Fitting an antibody to a bacterial phage tail assembly protein

The site on this phage tail assembly protein posed a problem of mixed chemistry. Its helices and adjoining loops placed nonpolar side chains among charged groups and exposed backbone, so a binder had to cover the former while satisfying the latter. All structures and changes in binding described here were computed, not measured.

Target: MKHELNKPLTFEGKEYKDINVPLESLTGDDIVVAEREFVATGNAAGVAETSKAFQAYVAARAAKVPVELILSLGAKDFTAITLQVQNFLLMQD

Starting antibody Fv: VH: EVQLQQSGAELARPGASVKLSCKASGYNLTVFSMQWVKQRPGQGLEWIGAIYAIFGNIRYIQNFKGKATLTADKSSSTAYMQLSSLASEDSAVYYCARLETGYDGLGINYWGQGTSVTVSS VL: DIVMTQSPASLSMAIGEKVTIRCITSTDLETPVNWYQQKPGEPPKLLISESNTLQPGVPSRFSSSGYGTDFVFTIENMLSEDVADYYCLQTYGSPYTFGGGTKLEIK

Predicted complex (target, then binder):
């Protein structure tokens, strides 16, 4: 999906007005890598699919950006993107 | 420009405590995990722990539990490490360093200049 | 904790020779390791991240390979500027752990 930012972001010298998060292009390997990074940075692996932190790692993998960029978004943009990730992860069953 | 500026050298007596600072500029301190690393003179690198302030995550390697305490202050953009109950083996250079979680993997890629701590009687 | 066994502890090489440094882990990793260069009086410099990716500005004569427990760092055609200490670091699991280091000198 392409998400137009409610609040434009400048991240490490580059300006973002939108972020492309193509969730449908993710593979099982992408999800495993996202979980590994989530845990390696000190997060617990509980019910990861509903964790906003984990959803940020998945979004970053899909968008091919650092997770720190996703974490720097304004609250409305972060919530919108992570909600799309949550729906993707839970409704694929 | 991302920079990590560490506090100046410390000279301390055995049993004292010191609080080292690491001022981050050019980015949001809370969004990146901050690492702390020890290096004794002529010896290798030793990971102490990390603070990832946005998640409230603080990790220590076993040898530094009870020795080191990591904190961060968003308003001053400064990470801190307090070393307690200082002994001669605590004499070392201490680094702060930023972890980056890129789509190409994890890496600790920005380092402070180091703070020398000397413990003497 | 993941133990990182780095070898050799020291190495003397002539200019133009191939440098090989190994890092063996106590458990199977699902990622490569990071590789650092440190010159006297300086902080460590990240050369290669855990994806075997060279950092910006790092010459192509540096490379890394390996999977599982056995990782290799290579310098093709050593130059005098490569005299330094080298460290592997795993960031696969917390706590993070360094290898013991390799002192690289000119023969």

Numbering runs sequentially along each chain rather than by an antibody scheme. Antibody residues carry the label VH or VL, and unlabelled residues are the target's. Each trial mutated the incumbent, the best design so far, and was compared with it.

1. VH Phe55 was changed to Thr and VH Arg59 to His. The phenylalanine, in CDR-H2, had packed against Asn43, Ala53, Tyr57 and Leu71, and the arginine against Gly42. Following these mutations, the antibody was predicted to bind far less tightly. No reliable pose emerged, and threonine was plausibly too small to replace the ring.

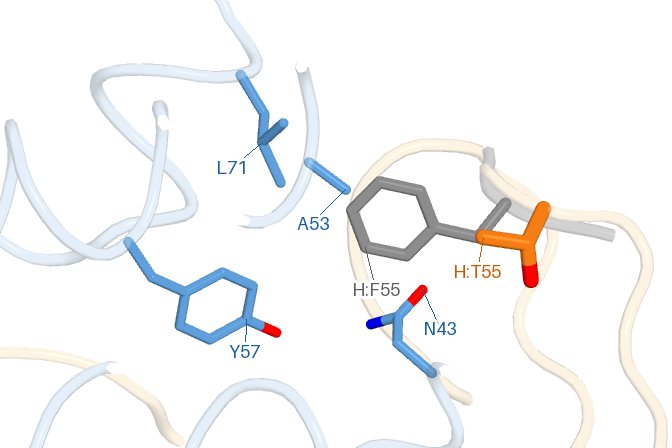
VH Phe55 to Thr, overlaid on the incumbent's pose near Asn43, Ala53, Tyr57 and Leu71, with the old side chain gray, the new one orange and target residues blue. Only one of the repeated predictions is pictured each time, with dashes for its possible hydrogen bonds; only those that persist from model to model count as bonds in the text.

2. The same positions, facing the Tyr57 patch and Gly42, were mutated again: VH Phe55 to Ser and VH Arg59 to Asn. The computed outcome was a large decline. VH Ser55 hydrogen-bonded to the Gly42 backbone, VH Asn59 found no lasting partner, and VH Asn57 lost its bond to Asn43. The new polar contact apparently could not repay the lost packing.

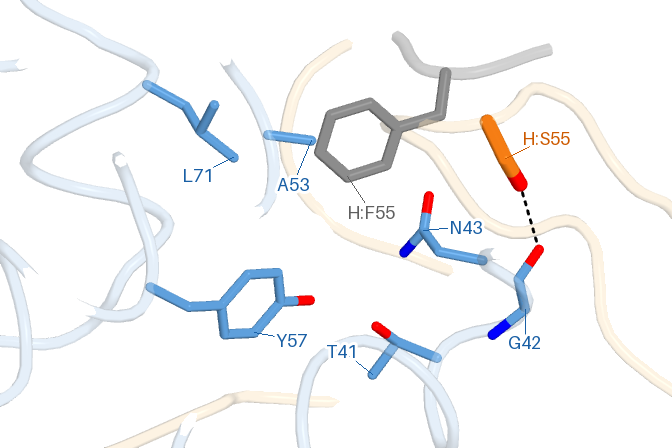
VH Phe55 to Ser, with Gly42, Asn43, Ala53, Tyr57 and Leu71.

3. In CDR-L3, VL Tyr92 became Leu and VL Ser94 became Arg. The tyrosine had rested on Arg36, while the serine grazed Ala40. The prediction was a large loss. The complex was too uncertain to read, but removing a ring from Arg36 or adding positive charge nearby could each have been costly.

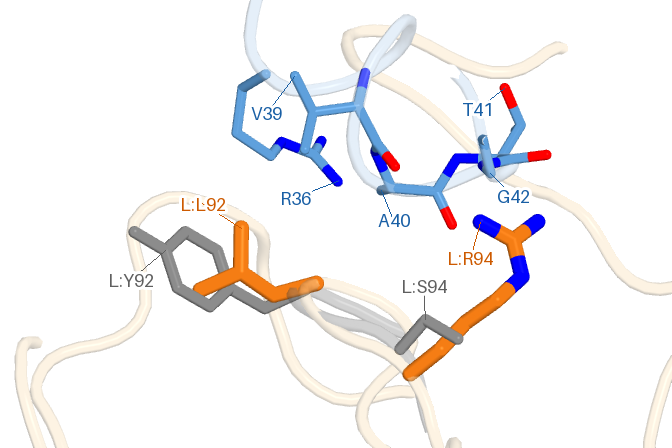
VL Tyr92 to Leu and VL Ser94 to Arg, overlaid on the incumbent's pose near Arg36 and Ala40.

4. In CDR-H3, VH Gly102 became Pro and VH Tyr103 became Leu. The glycine had brushed Glu37 and Pro66, and the tyrosine had lain against Lys64. Predicted binding came out far weaker than the incumbent's. No dependable pose was found. Glycine permits backbone angles that other residues resist, so the loop may have been distorted.

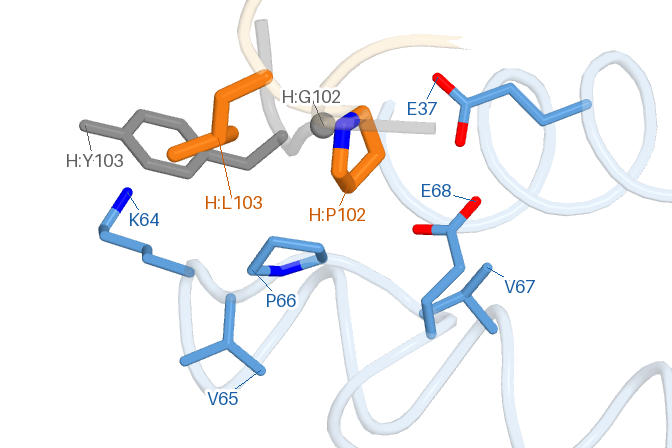
VH Gly102 to Pro and VH Tyr103 to Leu, overlaid on the incumbent's pose near Glu37, Lys64 and Pro66.

5. VH Phe32, which packed on Phe11 and Glu68 from CDR-H1, was changed to Gln, and VH Tyr103, beside Lys64, to Met. When these were introduced, modelled binding was greatly weakened. The antibody had no clear placement. Both mutations traded flat rings for flexible chains, which probably packed less well.

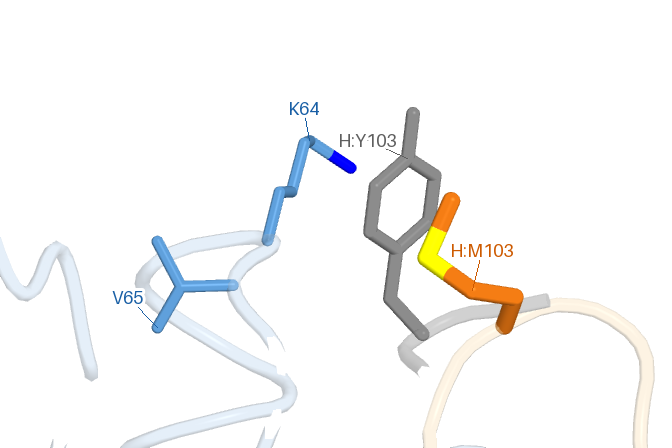
VH Tyr103 to Met, with Lys64 and Val65.

6. VH Phe55, on the Tyr57 patch, became Tyr, and VH Thr101 became Ser. The threonine had packed on Val67 and hydrogen-bonded with both Val67 and Glu68. The variant was expected to bind much less tightly. Without a trustworthy pose, the cause stayed open: the added hydroxyl might have crowded the patch, or the missing methyl loosened the hold on Val67.

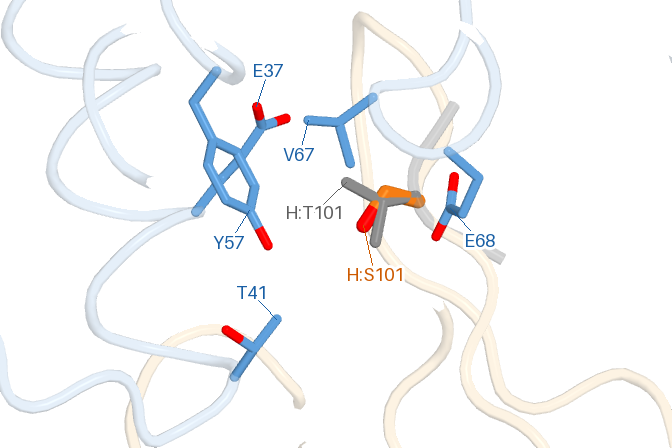
VH Thr101 to Ser, with Glu37, Val67 and Glu68.

7. VH Ile54 was changed to Met and VH Phe55 to His. Both original residues had touched Leu71. The predicted result was a steep decline, and no convincing complex formed in the model. Histidine kept a ring, but a smaller, more polar one that probably suited this largely nonpolar surface poorly.

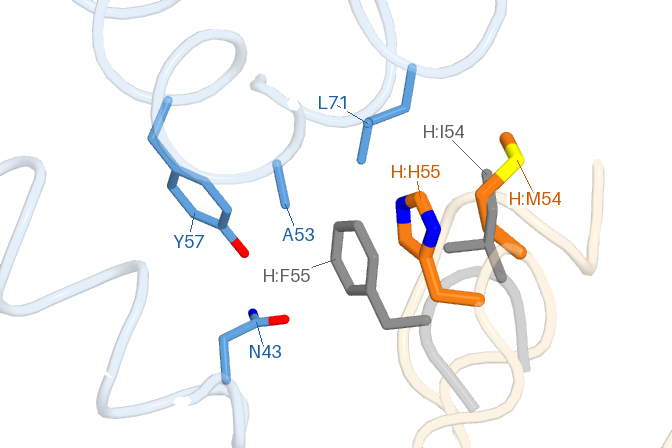
VH Ile54 to Met and VH Phe55 to His, with Asn43, Ala53, Tyr57 and Leu71.

8. VH Tyr103, against Lys64, became Ala, and VH Leu106, against Thr41, became Val. The computed verdict was a loss. VH Ala103 made no persistent contact, VH Val106 packed on Glu37, and VL Glu50 no longer sat close to that like-charged residue. Reduced packing from the smaller side chains may have outweighed any electrostatic relief.

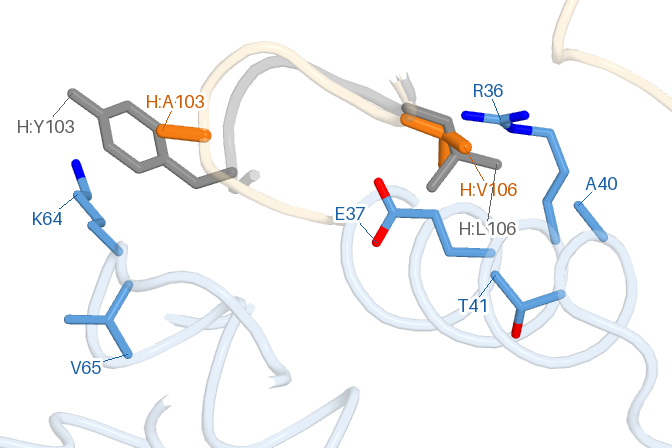
VH Tyr103 to Ala and VH Leu106 to Val, with Glu37, Thr41 and Lys64.

9. VH Ser33 was changed to Asp and VL Thr31 to Val. The serine had no regular contact, and the threonine, in CDR-L1, only skimmed Arg36. Predicted binding came out stronger, and this variant became the incumbent. VL Val31 packed on Arg36, while VH Asp33 lightly touched Thr41. VH Asn57 and VH Arg59 gained hydrogen bonds to the Thr41 backbone, and VH Leu106 shifted from Thr41 to Glu37. Swapping a hydroxyl for a methyl may have suited arginine's hydrocarbon stem, though neither mutation was tested alone.

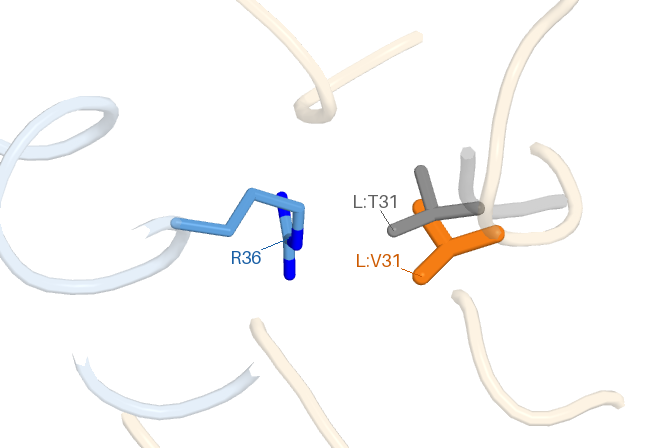
VL Thr31 to Val, with Arg36.

10. VH Glu100 became Asp and VL Gly93 became Thr. The glutamate had sat near the like-charged Glu12, while the glycine had no steady partner. With these introduced, modelled binding was improved, and both were carried forward. VH Asp100 cleared Glu12 and just grazed Glu68, and VH Asn57 gained packing on Asn43. The shorter acid probably eased repulsion, although VL Thr93, still without a stable contact, could have helped indirectly.

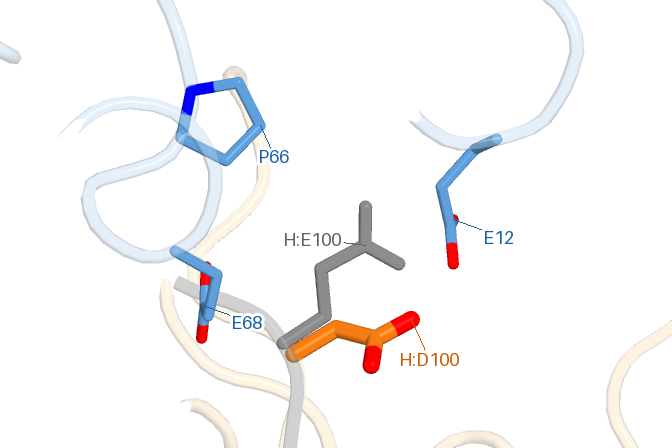
VH Glu100 to Asp, with Glu12, Pro66 and Glu68.

11. VH Val31, which leaned on Leu71, was changed to Arg, and VH Phe55, spanning Leu71 and the Tyr57 patch, to Gly. The antibody was predicted to bind far less tightly. Its position was unresolved, but stripping away a ring and placing a charge beside leucine likely undermined the nonpolar packing.

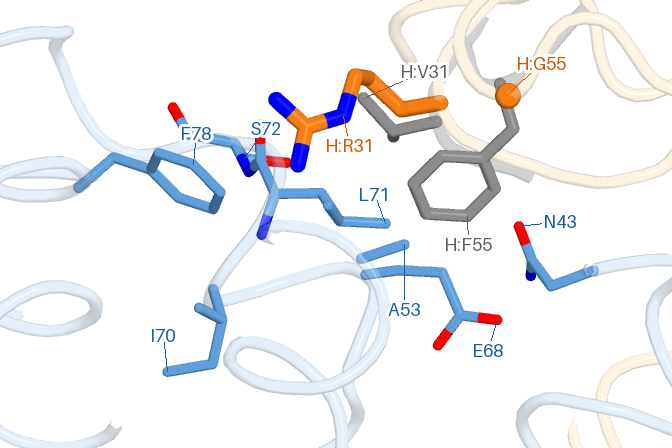
VH Val31 to Arg and VH Phe55 to Gly, overlaid on the incumbent's pose near Ala53, Glu68 and Leu71.

12. VH Val31, on Leu71, became Lys, and VH Arg59 became Asn. The arginine by now packed on Thr41 and Gly42 and bonded to the Thr41 backbone. The computed outcome was a severe decline, with no credible pose. Lysine may have matched Leu71 poorly, and asparagine was probably too short to stand in for arginine.

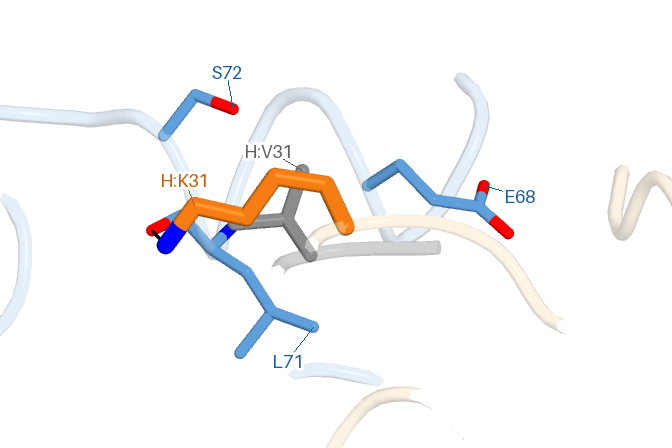
VH Val31 to Lys, with Glu68, Leu71 and Ser72.

13. VL Glu30, which had no consistent contact, was changed to Asp, and VL Tyr92 to Phe. The tyrosine had packed on Arg36 and bonded to it through its own backbone. The prediction was essentially no change, so the incumbent stayed. VL Phe92 kept both interactions and VL Asp30 remained unengaged, suggesting that the tyrosine hydroxyl contributed little.

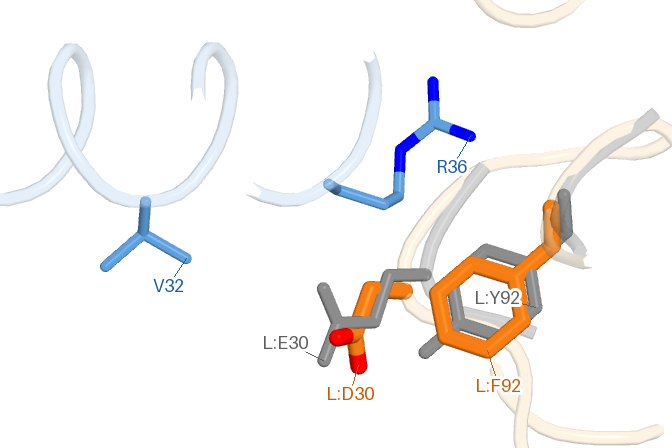
VL Glu30 to Asp and VL Tyr92 to Phe, with Val32 and Arg36.

14. VH Phe55, on the Tyr57 patch, became Ser, and VH Leu99, in faint contact with Thr41 and Glu68, became Phe. Modelled binding came out far weaker than the incumbent's, and the pose was uncertain. A ring added in CDR-H3 apparently could not offset the one removed from CDR-H2, and may itself have crowded the interface.

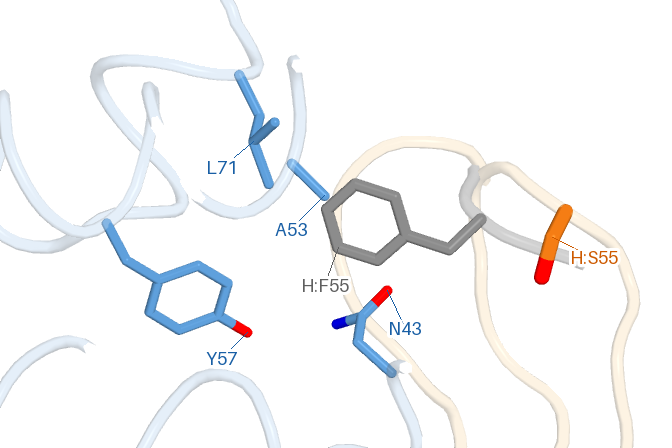
VH Phe55 to Ser, overlaid on the incumbent's pose near Asn43, Ala53, Tyr57 and Leu71.

15. VH Val31, against Leu71, and VL Tyr92, against Arg36, were both changed to Phe. With these introduced, predicted binding was weakened. VH Phe31 reached Ser72 as well as Leu71, but VH Phe55 and VH Asn57 lost their packing on Asn43. VL Phe92 still lay on Arg36, without its backbone hydrogen bond. Since that mutation had been tolerated in trial 13, the bulkier VH Phe31 was the likelier cause, perhaps by shifting the antibody.

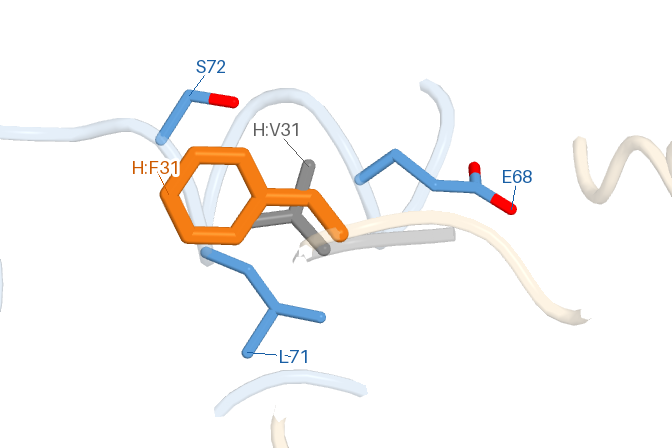
VH Val31 to Phe, with Glu68, Leu71 and Ser72.

16. VH Phe32, packed on Phe11 and Glu68, became Pro, and VH Gly102, just touching Pro66, became Asn. The variant was expected to bind much less tightly. No firm pose was obtained. Losing the contact between aromatic rings, or restricting either loop's backbone, could have been responsible.

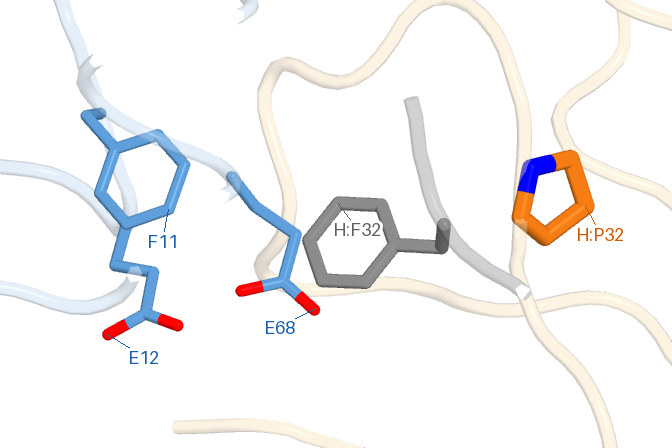
VH Phe32 to Pro, with Phe11, Glu12 and Glu68.

The best design was the incumbent from trial 10, carrying VH Ser33 to Asp, VH Glu100 to Asp, VL Thr31 to Val and VL Gly93 to Thr. It had a confidently modelled interface and was predicted to bind far better than the start.

Final design: VH: EVQLQQSGAELARPGASVKLSCKASGYNLTVFDMQWVKQRPGQGLEWIGAIYAIFGNIRYIQNFKGKATLTADKSSSTAYMQLSSLASEDSAVYYCARLDTGYDGLGINYWGQGTSVTVSS VL: DIVMTQSPASLSMAIGEKVTIRCITSTDLEVPVNWYQQKPGEPPKLLISESNTLQPGVPSRFSSSGYGTDFVFTIENMLSEDVADYYCLQTYTSPYTFGGGTKLEIK

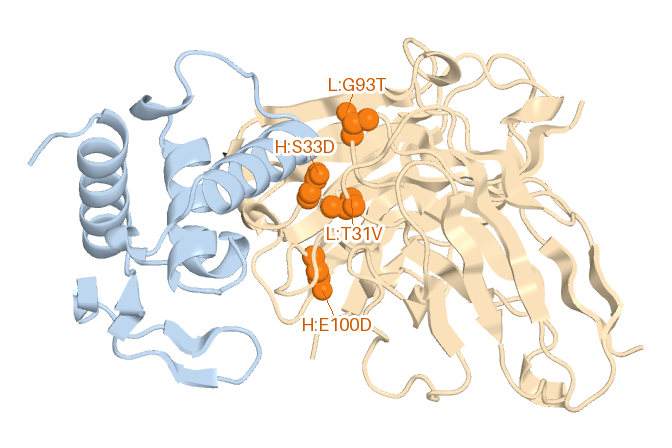
The final complex, with the target pale blue, the antibody pale orange and the side chains that differ from the start as orange spheres.

Because mutations came in pairs, the lessons for single positions remain inferences. The predictions favored a nonpolar core: VH Phe55 across Ala53, Tyr57 and Leu71, compact VH Val31 and VH Ile54 on Leu71, and VH Phe32 on Phe11. Around it, they favored hydrogen bonds from VH Asn57 and VH Arg59 to the Thr41 to Asn43 stretch, and from VH Thr101 to Val67 and Glu68. Arg36 was best served by VL Val31, an aromatic ring at VL 92 and a salt bridge from VL Glu50, while Glu12 paired with VH Arg98 and seemed to prefer the shorter acid at VH 100. The changes to avoid, by these predictions, were replacing VH Phe55 even with tyrosine, adding charge or bulk at VH 31, shortening VH Arg59, and giving up VH Phe32, VH Gly102 or VH Tyr103.